A tyrosine on one helix of the endoribonuclease YbeY from Nitrospinota marks the site targeted here, beside a stretch of β-sheet and an acidic loop. Every structure and binding effect described is a computed prediction, and none is a measurement.

The target sequence, possibly one domain of the protein: MPVLVKNDQSVHKIDIRWIKKEARRVLSALDLENEELSILLTDDARIHELNLQYRDKDQATDVLSFPQDEDAVNETGDRLLGDVVLSVETADRQAHDHHLSLQEELILLLIHGILHLMGYDHETSRKDASFMKSKTQEIFGHIFPGRQPSGTSNF

The starting 64-residue minibinder: MIERIVDLVIRVYSDPSGLILLSREQREEILELARSYGFDSRRALYEVFRRIRRKGYFVLYNRN

A model of the two together, with the target as the first chain:
């Protein structure tokens, strides 16, 4: 299944082909090969606006996930998984704190966003929070052997 | 037929940046239109949204 990327920011240079490649590897590691994912790369202003419209929260965030209902599926069982929206501005600041490149940080946030699309919710469940942290670290280490976020990361 | 729905959704709901944020009510309107053409609702949603995305638009669904 393809990964679709829309790059709605121009401040940071992002290798879109590399992001698509790594995102497909994340999906494969999560057994989501038949799921279509779209990624919106944007800035703090746009993600703040979406967070207000979608979650009624008047604040910026690093990642938002927009899951599809279960009925977005074709005859062969291929599904629209949903959409992950990433603030590249927030990711750039967090990459510094995590001792990662910007593109590695974007993949870290993407893993987290995909787990949300799968139905995990770390804000309302301690079990989900523990699982999401552990699973995010596992998948990140699979994609980038020998690398992990450091510092004050919650992933 | 699906393409007519695709073109309508883009024309009516997209913003200048090519982003479409659909409410639950708007998603149901798309489903009802697809049913009027005789499509199964699951297939219609998949094809409409997939084609919109392949045209370079993004459809974000607000389930609330």
């Amino acid at each position: 299944m393809p990964v679709l990327v829309k790059n709605d920011q121009s401040v940071h240079k992002i290798d879109i082909r590399w992001i698509k490649k790594e995102a497909r590897r994340v999906l494969s590691a999560l057994d989501l090969e038949n799921e279509e994912l779209s990624i919106l790369l944007t800035d703090d202003a746009r993600i703040h606006e979406l967070n207000l419209q979608y979650r009624d929260k008047d604040q910026a965030t690093d990642v938002l996930s927009f899951p599809q209902d279960e009925d977005a599926v074709n005859e062969t069982g291929d599904r629209l998984l949903g959409d992950v929206v990433l603030s590249v501005e927030t990711a750039d600041r967090q990459a510094h704190d995590h001792h990662l490149s910007l593109q590695e940080e974007l993949i870290l946030l993407l893993i987290h966003g995909i787990l949300h699309l799968m139905g995990y919710d770390h804000e309302t469940s301690r079990k989900d929070a523990s699982f999401m942290k552990s699973k995010t670290q596992e998948i990140f280490g699979h994609i980038f052997p020998g690398r992990q976020p450091s510092g004050t990361s919650n992933f | 037929m699906i393409e007519r729905i695709v073109d309508l959704v883009i024309r009516v709901y997209s913003d200048p940046s090519g982003l479409i944020l659909l409410s639950r009510e708007q998603r149901e309107e798309i489903l009802e239109l697809a049913r009027s053409y005789g499509f199964d609702s699951r297939r219609a949603l998949y094809e409409v949204f997939r084609r919109i995305r392949r045209k370079g638009y993004f459809v974000l669904y607000n389930r609330n």

Mutations are always in the binder. Each mutant is made from and compared with the parent sequence, the best design up to that point.

## Positions 58 and 61

Problem: How does Phe58Trp + Tyr61Met compare with the starting design?

Solution: It is inferior by the score. Trp58 lies against the target's sheet much as Phe58 does, trading Ile39 for Leu4 and Val5. Met61 lacks the tyrosine's hydroxyl and loses the hydrogen bond to target Asp69, a plausible cost.

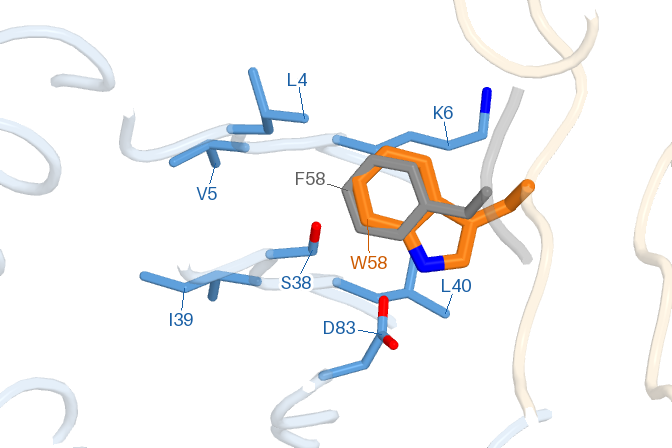
Phe58Trp near target Leu4, Lys6 and Leu40, with the old side chain gray, the new one orange and target residues blue. Dashes in these pictures mark polar contacts in a single prediction; the discussion ignores those that don't recur across predictions.

## Positions 19 and 46

Problem: What does Leu19Phe + Tyr46Leu do?

Solution: The pair is expected to enhance affinity greatly and becomes the parent sequence. Phe19 rests against target Lys6, Asp8, Leu40 and Arg46, where leucine made only glancing contact. Tyr46 spreads across the target loop from Ala72 to Leu80, whereas Leu46 meets only Ala72. The binder shifts, and its Leu22 gains a backbone hydrogen bond to target Tyr54. The new seating may matter more than the lost loop contacts.

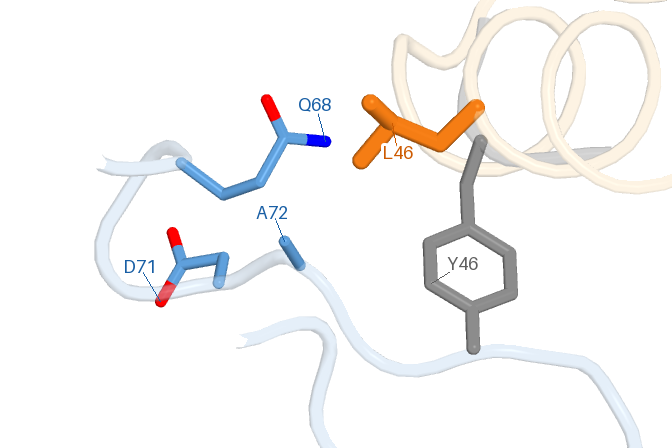
Tyr46Leu near target Gln68, Asp71 and Ala72, with the old binder laid onto the new pose.

## Positions 23 and 46

Problem: What follows from Ser23Asn + Leu46Ile?

Solution: This mutant is computed to be strongly unfavorable. Neither residue at 23 holds a lasting contact. Ile46 reaches more of the target loop, but the binder moves and loses backbone hydrogen bonds to target Lys6 and Tyr54. Isoleucine's branch near the backbone may disturb the seating.

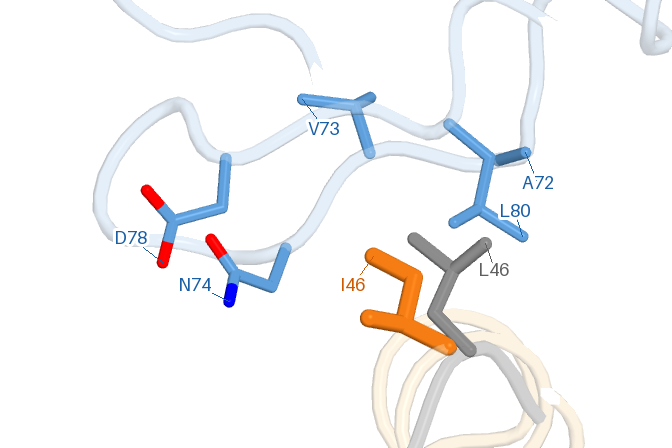
Leu46Ile near target Ala72, Val73, Asn74 and Leu80, with the old binder laid onto the new pose.

## Positions 47 and 62

Problem: How does Glu47Gln + Asn62Glu fare?

Solution: It is expected to hurt. Position 47 stays against target Glu75 and position 62 against target Tyr54. Removing a negative charge beside Glu75 looks sensible, and the contacts do not explain the decline.

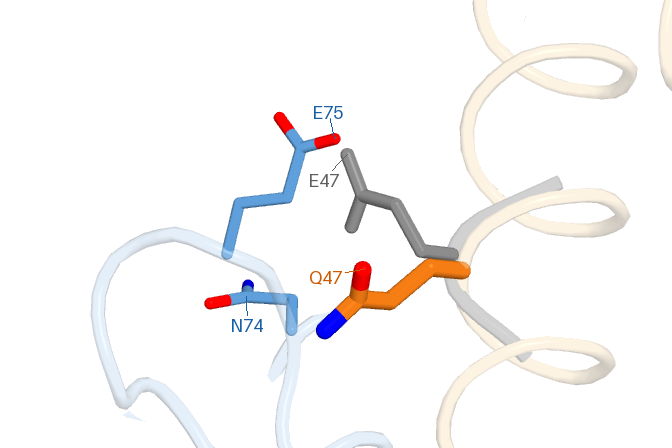
Glu47Gln beside target Asn74 and Glu75.

## Positions 22 and 62

Problem: What is the effect of Leu22Ser + Asn62Asp?

Solution: A large reduction in affinity is expected. Asp62 still lies against target Tyr54, but binder residues 22 and 60 both lose their backbone hydrogen bonds to it. Leucine at 22 may help hold the binder's strands in position for those bonds.

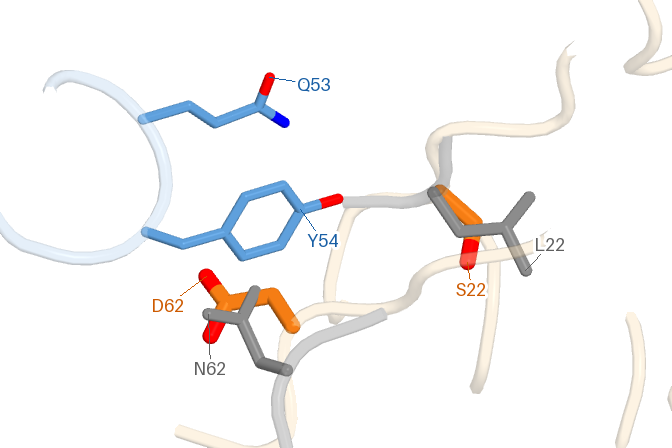
Leu22Ser + Asn62Asp beside target Gln53 and Tyr54.

## Positions 19 and 62

Problem: Does Phe19Leu + Asn62Glu help or hurt?

Solution: It is expected to help, and it is the new parent sequence. The restored Leu19 keeps the ring's target partners, Lys6, Asp8, Leu40 and Arg46, while Glu62 stays against target Tyr54. Salt bridges form from binder Asp15 to target Arg46 and from binder Arg53 to target Glu36. Evidently this pose does not need a ring at 19, which suggests that Tyr46Leu drives the earlier gain.

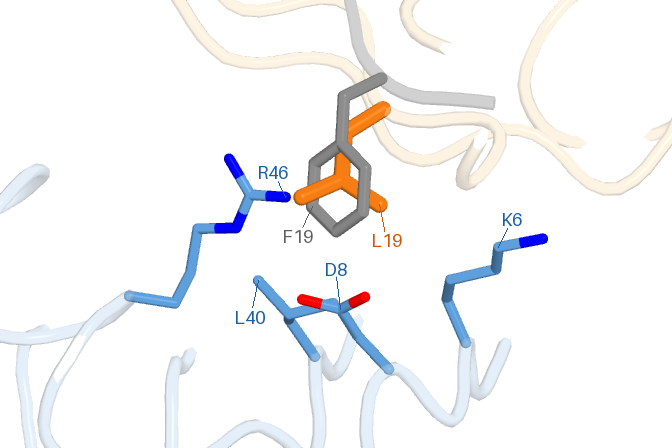
Phe19Leu among target Lys6, Asp8, Leu40 and Arg46.

## Positions 23 and 58

Problem: What happens with Ser23Asn + Phe58Arg?

Solution: The mutant is far inferior by the score. Asn23 loses serine's faint contact with target Gln53. Arg58 hydrogen-bonds to target Ser38 but gives up Ile39, Asp83 and Val85. A long cationic side chain probably sits poorly beside the target's Lys6 and nonpolar Leu40.

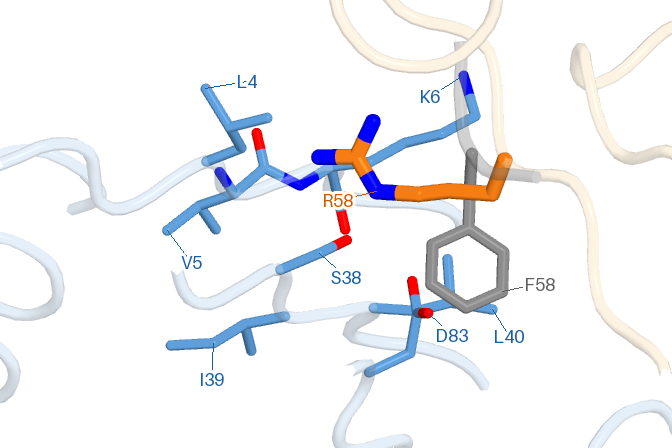
Phe58Arg near target Lys6, Ser38, Leu40 and Asp83.

## Positions 19 and 43

Problem: How does Leu19Tyr + Arg43Phe change the prediction?

Solution: It is expected to hurt badly. Tyr19 keeps leucine's partners and adds a hydrogen bond to target Asp8, yet binder Asp15 loses its salt bridge to target Arg46. Phe43 puts a nonpolar ring against target Asn74 and Glu75, where arginine's positive charge seems the better match.

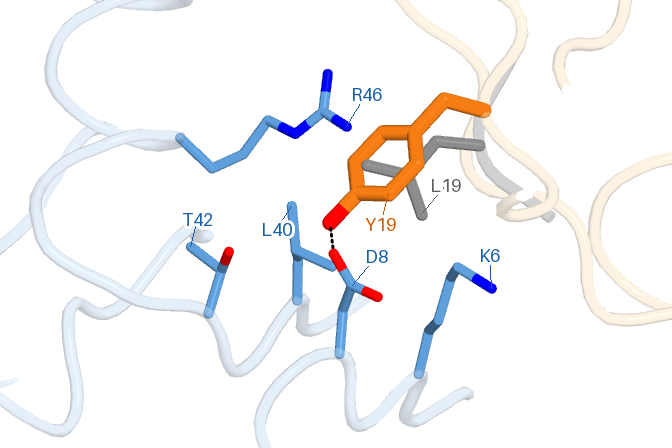
Leu19Tyr among target Lys6, Asp8, Leu40 and Arg46.

## Positions 54 and 64

Problem: What comes of Arg54Lys + Asn64Gln?

Solution: The combination is computed to be unfavorable. Arg54 leans on target Pro2 and Leu4 and forms a salt bridge with Glu36, but Lys54 sustains none of this. Position 64 only grazes target Asp69 either way. Arginine's reach and flat tip apparently offer something that charge alone does not.

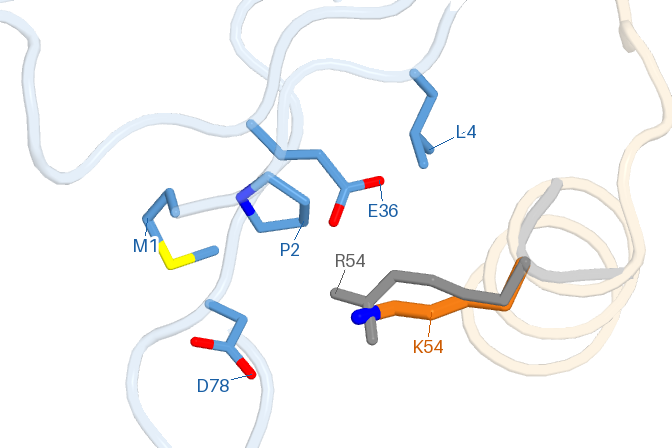
Arg54Lys near target Pro2, Leu4 and Glu36.

## Positions 58 and 64

Problem: How does Phe58Tyr + Asn64Lys perform?

Solution: It is expected to reduce affinity sharply. Tyr58 gains a hydrogen bond to target Asp83 but leaves Ile39 and Val85, and Lys64 finds no stable partner. Binder Arg53 also loses target Glu36 and Leu80. The added hydroxyl may demand more room than the sheet offers.

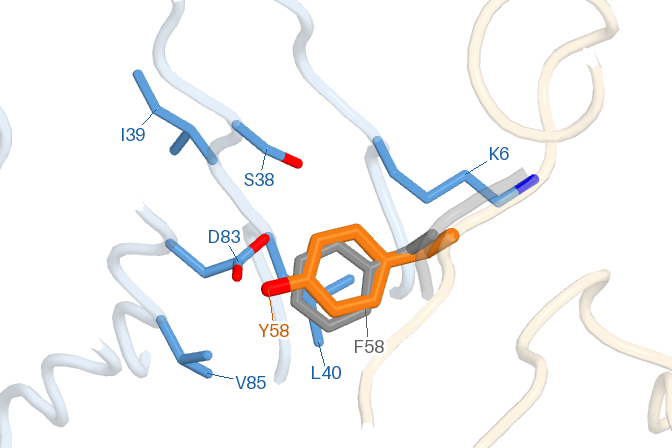
Phe58Tyr near target Ile39, Leu40, Asp83 and Val85.

## Positions 42 and 50

Problem: What does Arg42Lys + Arg50Ser do to the parent sequence?

Solution: It is about level by the score, so the parent sequence stays. Lys42 keeps the salt bridge to target Asp71 but drops the one to Asp69. Ser50 replaces a loosely engaged arginine, touching target Asn74 and hydrogen-bonding to Glu75. Gains and losses may cancel.

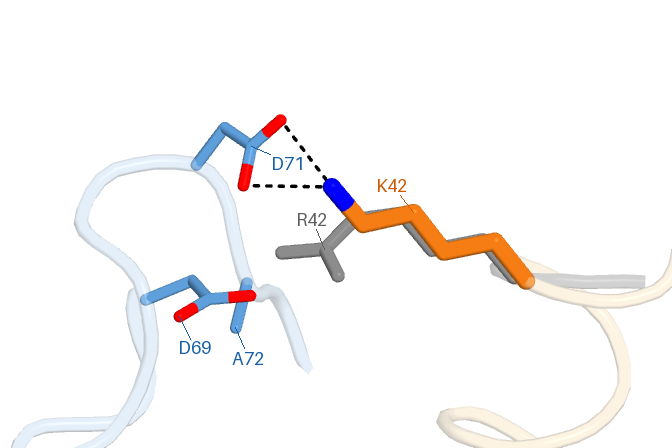
Arg42Lys near target Asp69, Asp71 and Ala72.

## Positions 58 and 63

Problem: What is predicted for Phe58Val + Arg63Lys?

Solution: This mutant is superior by the score and takes over as the parent sequence. Of the ring's target partners, Val58 retains only Lys6. Lys63 exchanges a salt bridge with target Asp83 for contact along Pro67, Gln68 and Asp69. Nearby, binder Tyr61 settles against target Gln68, and binder Glu62 pairs with target Arg55. Valine suits a strand and may let the tail seat better, though neither mutation is tested alone.

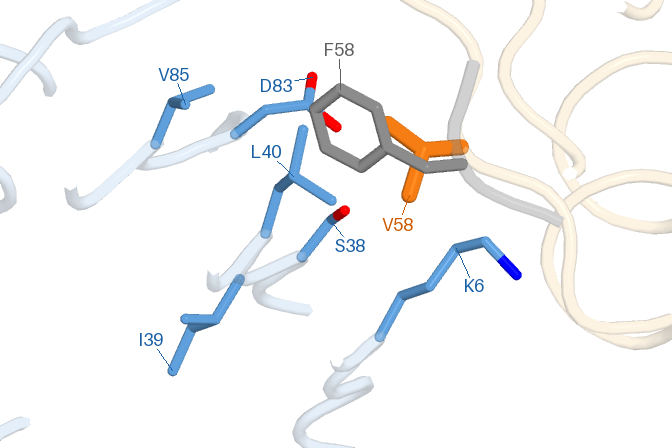
Phe58Val near target Lys6, Ile39, Leu40 and Asp83.

## Positions 19 and 43 again

Problem: How does Leu19Phe + Arg43Gln fare?

Solution: It is computed to be highly unfavorable. Phe19 trades target Lys6 for Asp8, and binder Ser17 loses its backbone hydrogen bond to Lys6. The shorter, neutral Gln43 gives up arginine's hydrogen bonds to the target backbone at Val73 and Asn74. Since Phe19 also appears in an improved mutant, losing Arg43 is the likelier cause.

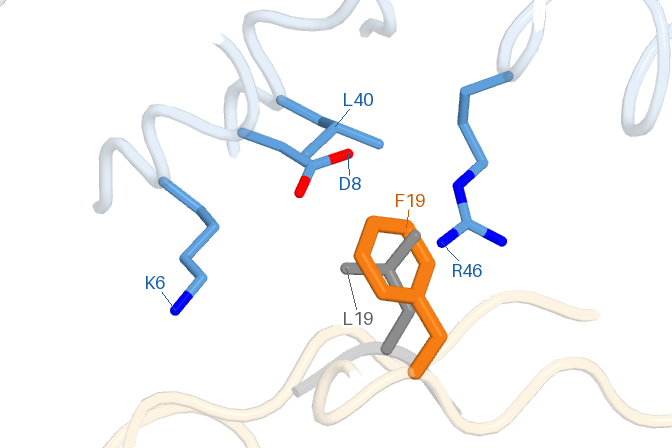
Leu19Phe among target Lys6, Asp8, Leu40 and Arg46.

## Positions 46 and 61

Problem: What results from Leu46Met + Tyr61Thr?

Solution: Affinity is expected to fall a long way. Met46 leaves target Ala72, Val73 and Asn74, merely brushing Gln68 and Asp71. Thr61 loses the tyrosine's hydrogen bond and close contact with target Gln68. Both mutations loosen the hold on the same loop, so either could be responsible.

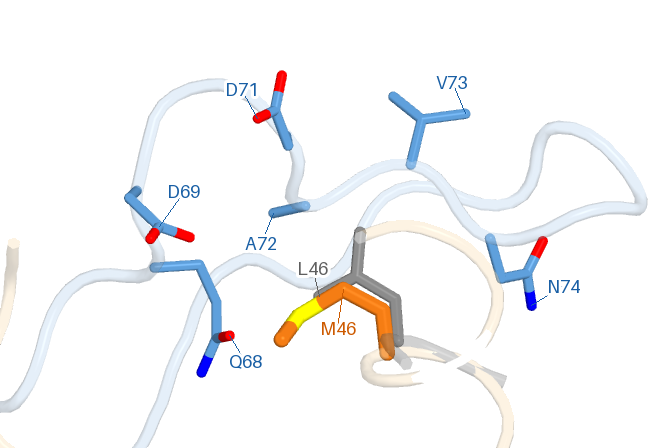
Leu46Met beside target Gln68, Asp71, Ala72, Val73 and Asn74.

## Positions 41 and 62

Problem: Is Ser41Asn + Glu62Trp favorable or unfavorable?

Solution: It is computed to be very unfavorable. Asn41 loses a marginal contact with target Glu75. Trp62 still meets target Tyr54 but cannot form glutamate's salt bridge with Arg55. That loss, along with binder Arg43's weakened hold on the loop, may account for the result.

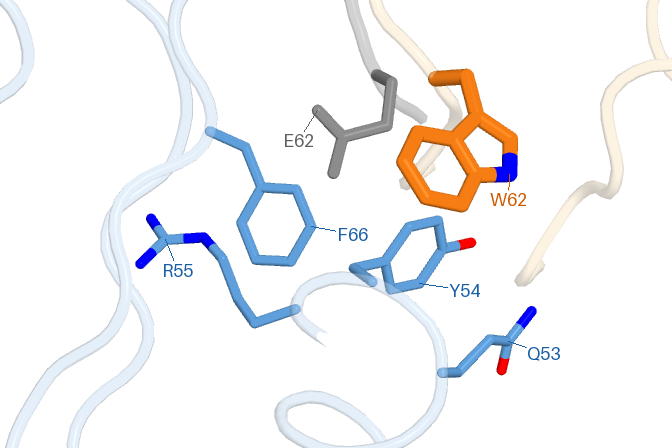
Glu62Trp near target Gln53, Tyr54, Arg55 and Phe66.

## Positions 17 and 64

Problem: How does Ser17Gln + Asn64Lys compare?

Solution: It is much inferior by the score. Gln17 keeps the backbone hydrogen bond to target Lys6 but loses serine's bond to Asp8. Lys64 forfeits asparagine's hydrogen bonds to target Asp69, despite carrying the complementary charge. Short polar side chains appear to fit these spots better.

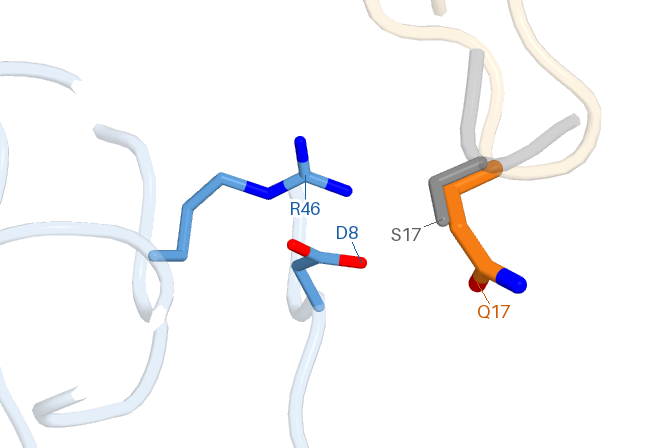
Ser17Gln near target Asp8 and Arg46.

## Positions 46 and 62

Problem: What does restoring two starting residues, Leu46Tyr + Glu62Asn, do?

Solution: It is expected to hurt severely. Tyr46 regains its broad contact with the target loop, out to Asp78, Arg79 and Leu80, but binder Leu19 comes away from target Lys6, Leu40 and Arg46. Asn62 loses the salt bridge to target Arg55. Tyrosine seems to buy loop contact at the expense of the sheet.

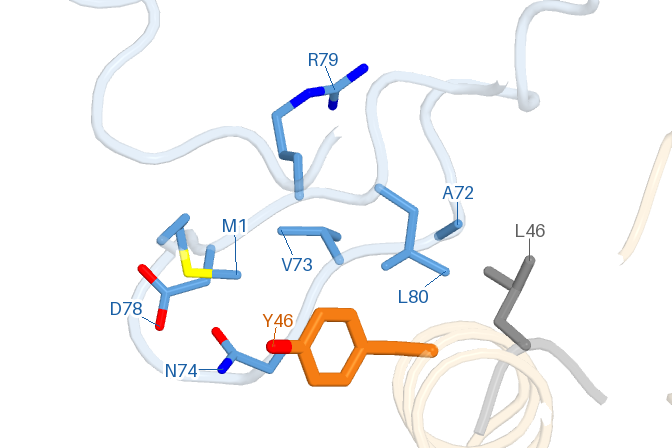
Leu46Tyr along target Ala72, Val73, Asn74, Asp78, Arg79 and Leu80.

## Positions 44 and 46

Problem: What is the outcome of Ala44Tyr + Leu46His?

Solution: The pair is computed to be roughly neutral and is not carried forward. Tyr44 makes no persistent contact with the target. His46 keeps target Ala72 and Val73, though not Asn74, so a small ring seems able to stand in for leucine.

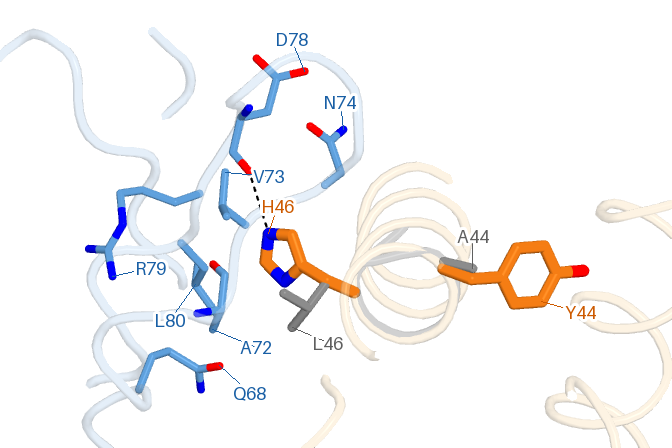
Ala44Tyr + Leu46His near target Ala72, Val73 and Asn74.

## Positions 18 and 58

Problem: What does Gly18Asn + Val58His bring?

Solution: The mutant is expected to reduce affinity substantially. Position 18 only skims target Lys6 in either form. His58 adds contact with target Ser38, Ile39 and Leu40 and a hydrogen bond to Asp83, but binder Arg43 and Leu46 lose part of their hold on the loop. Bulk at 58 may unseat that helix, or the strand may need glycine's flexibility.

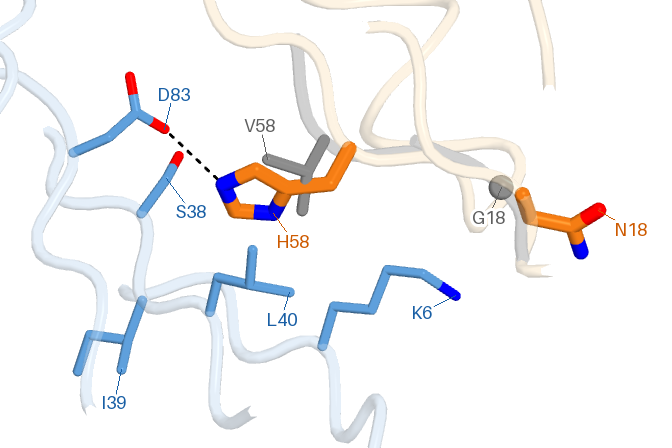
Gly18Asn + Val58His near target Lys6, Ser38, Leu40 and Asp83.

## What this target wants

The best design carries Tyr46Leu + Phe58Val + Asn62Glu + Arg63Lys. It is far superior to the start by the score, and its interface is predicted with confidence.

Its sequence: MIERIVDLVIRVYSDPSGLILLSREQREEILELARSYGFDSRRALLEVFRRIRRKGYVVLYEKN

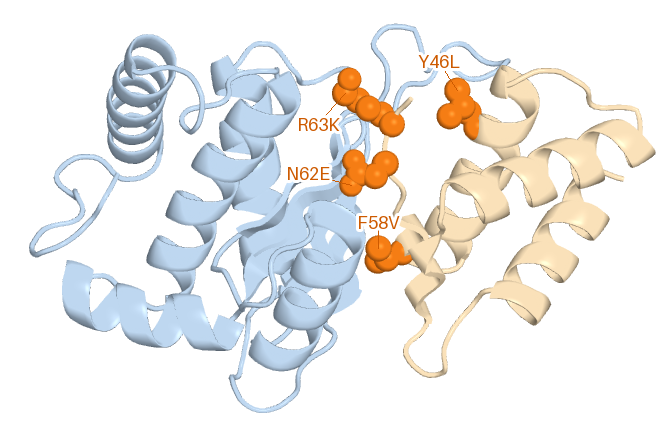
The final complex, with the target pale blue, the binder pale orange and side chains that differ from the start as orange spheres.

Because mutations come in pairs, preferences at single positions are inferences. Along the target's sheet and helix, the predictions favor modest nonpolar side chains on the binder: Leu19 against Lys6, Leu40 and Arg46, Val58 against Lys6, and Leu21 and Leu60 against Leu50. Backbone hydrogen bonds anchor this face, from binder Ser17 and Gly56 to target Lys6 and from binder Leu22 and Leu60 to target Tyr54.

At the acidic loop, they favor leucine or histidine at binder position 46, Arg43 to reach the target backbone, Tyr61 against target Gln68, Lys63 alongside it, and Asn64 bonded to target Asp69. Salt bridges complete the interface, joining binder Asp15 to target Arg46, binder Arg53 and Arg54 to target Glu36, and binder Glu62 to target Arg55.

The predictions argue against bulky side chains at 58, tyrosine, isoleucine or methionine at 46, longer residues at 17 and 64, and replacing Leu22, Arg43, Arg54 or Tyr61. Extra contact at one position often comes with losses elsewhere, and the favored designs engage the sheet, Tyr54 and the loop of the target together.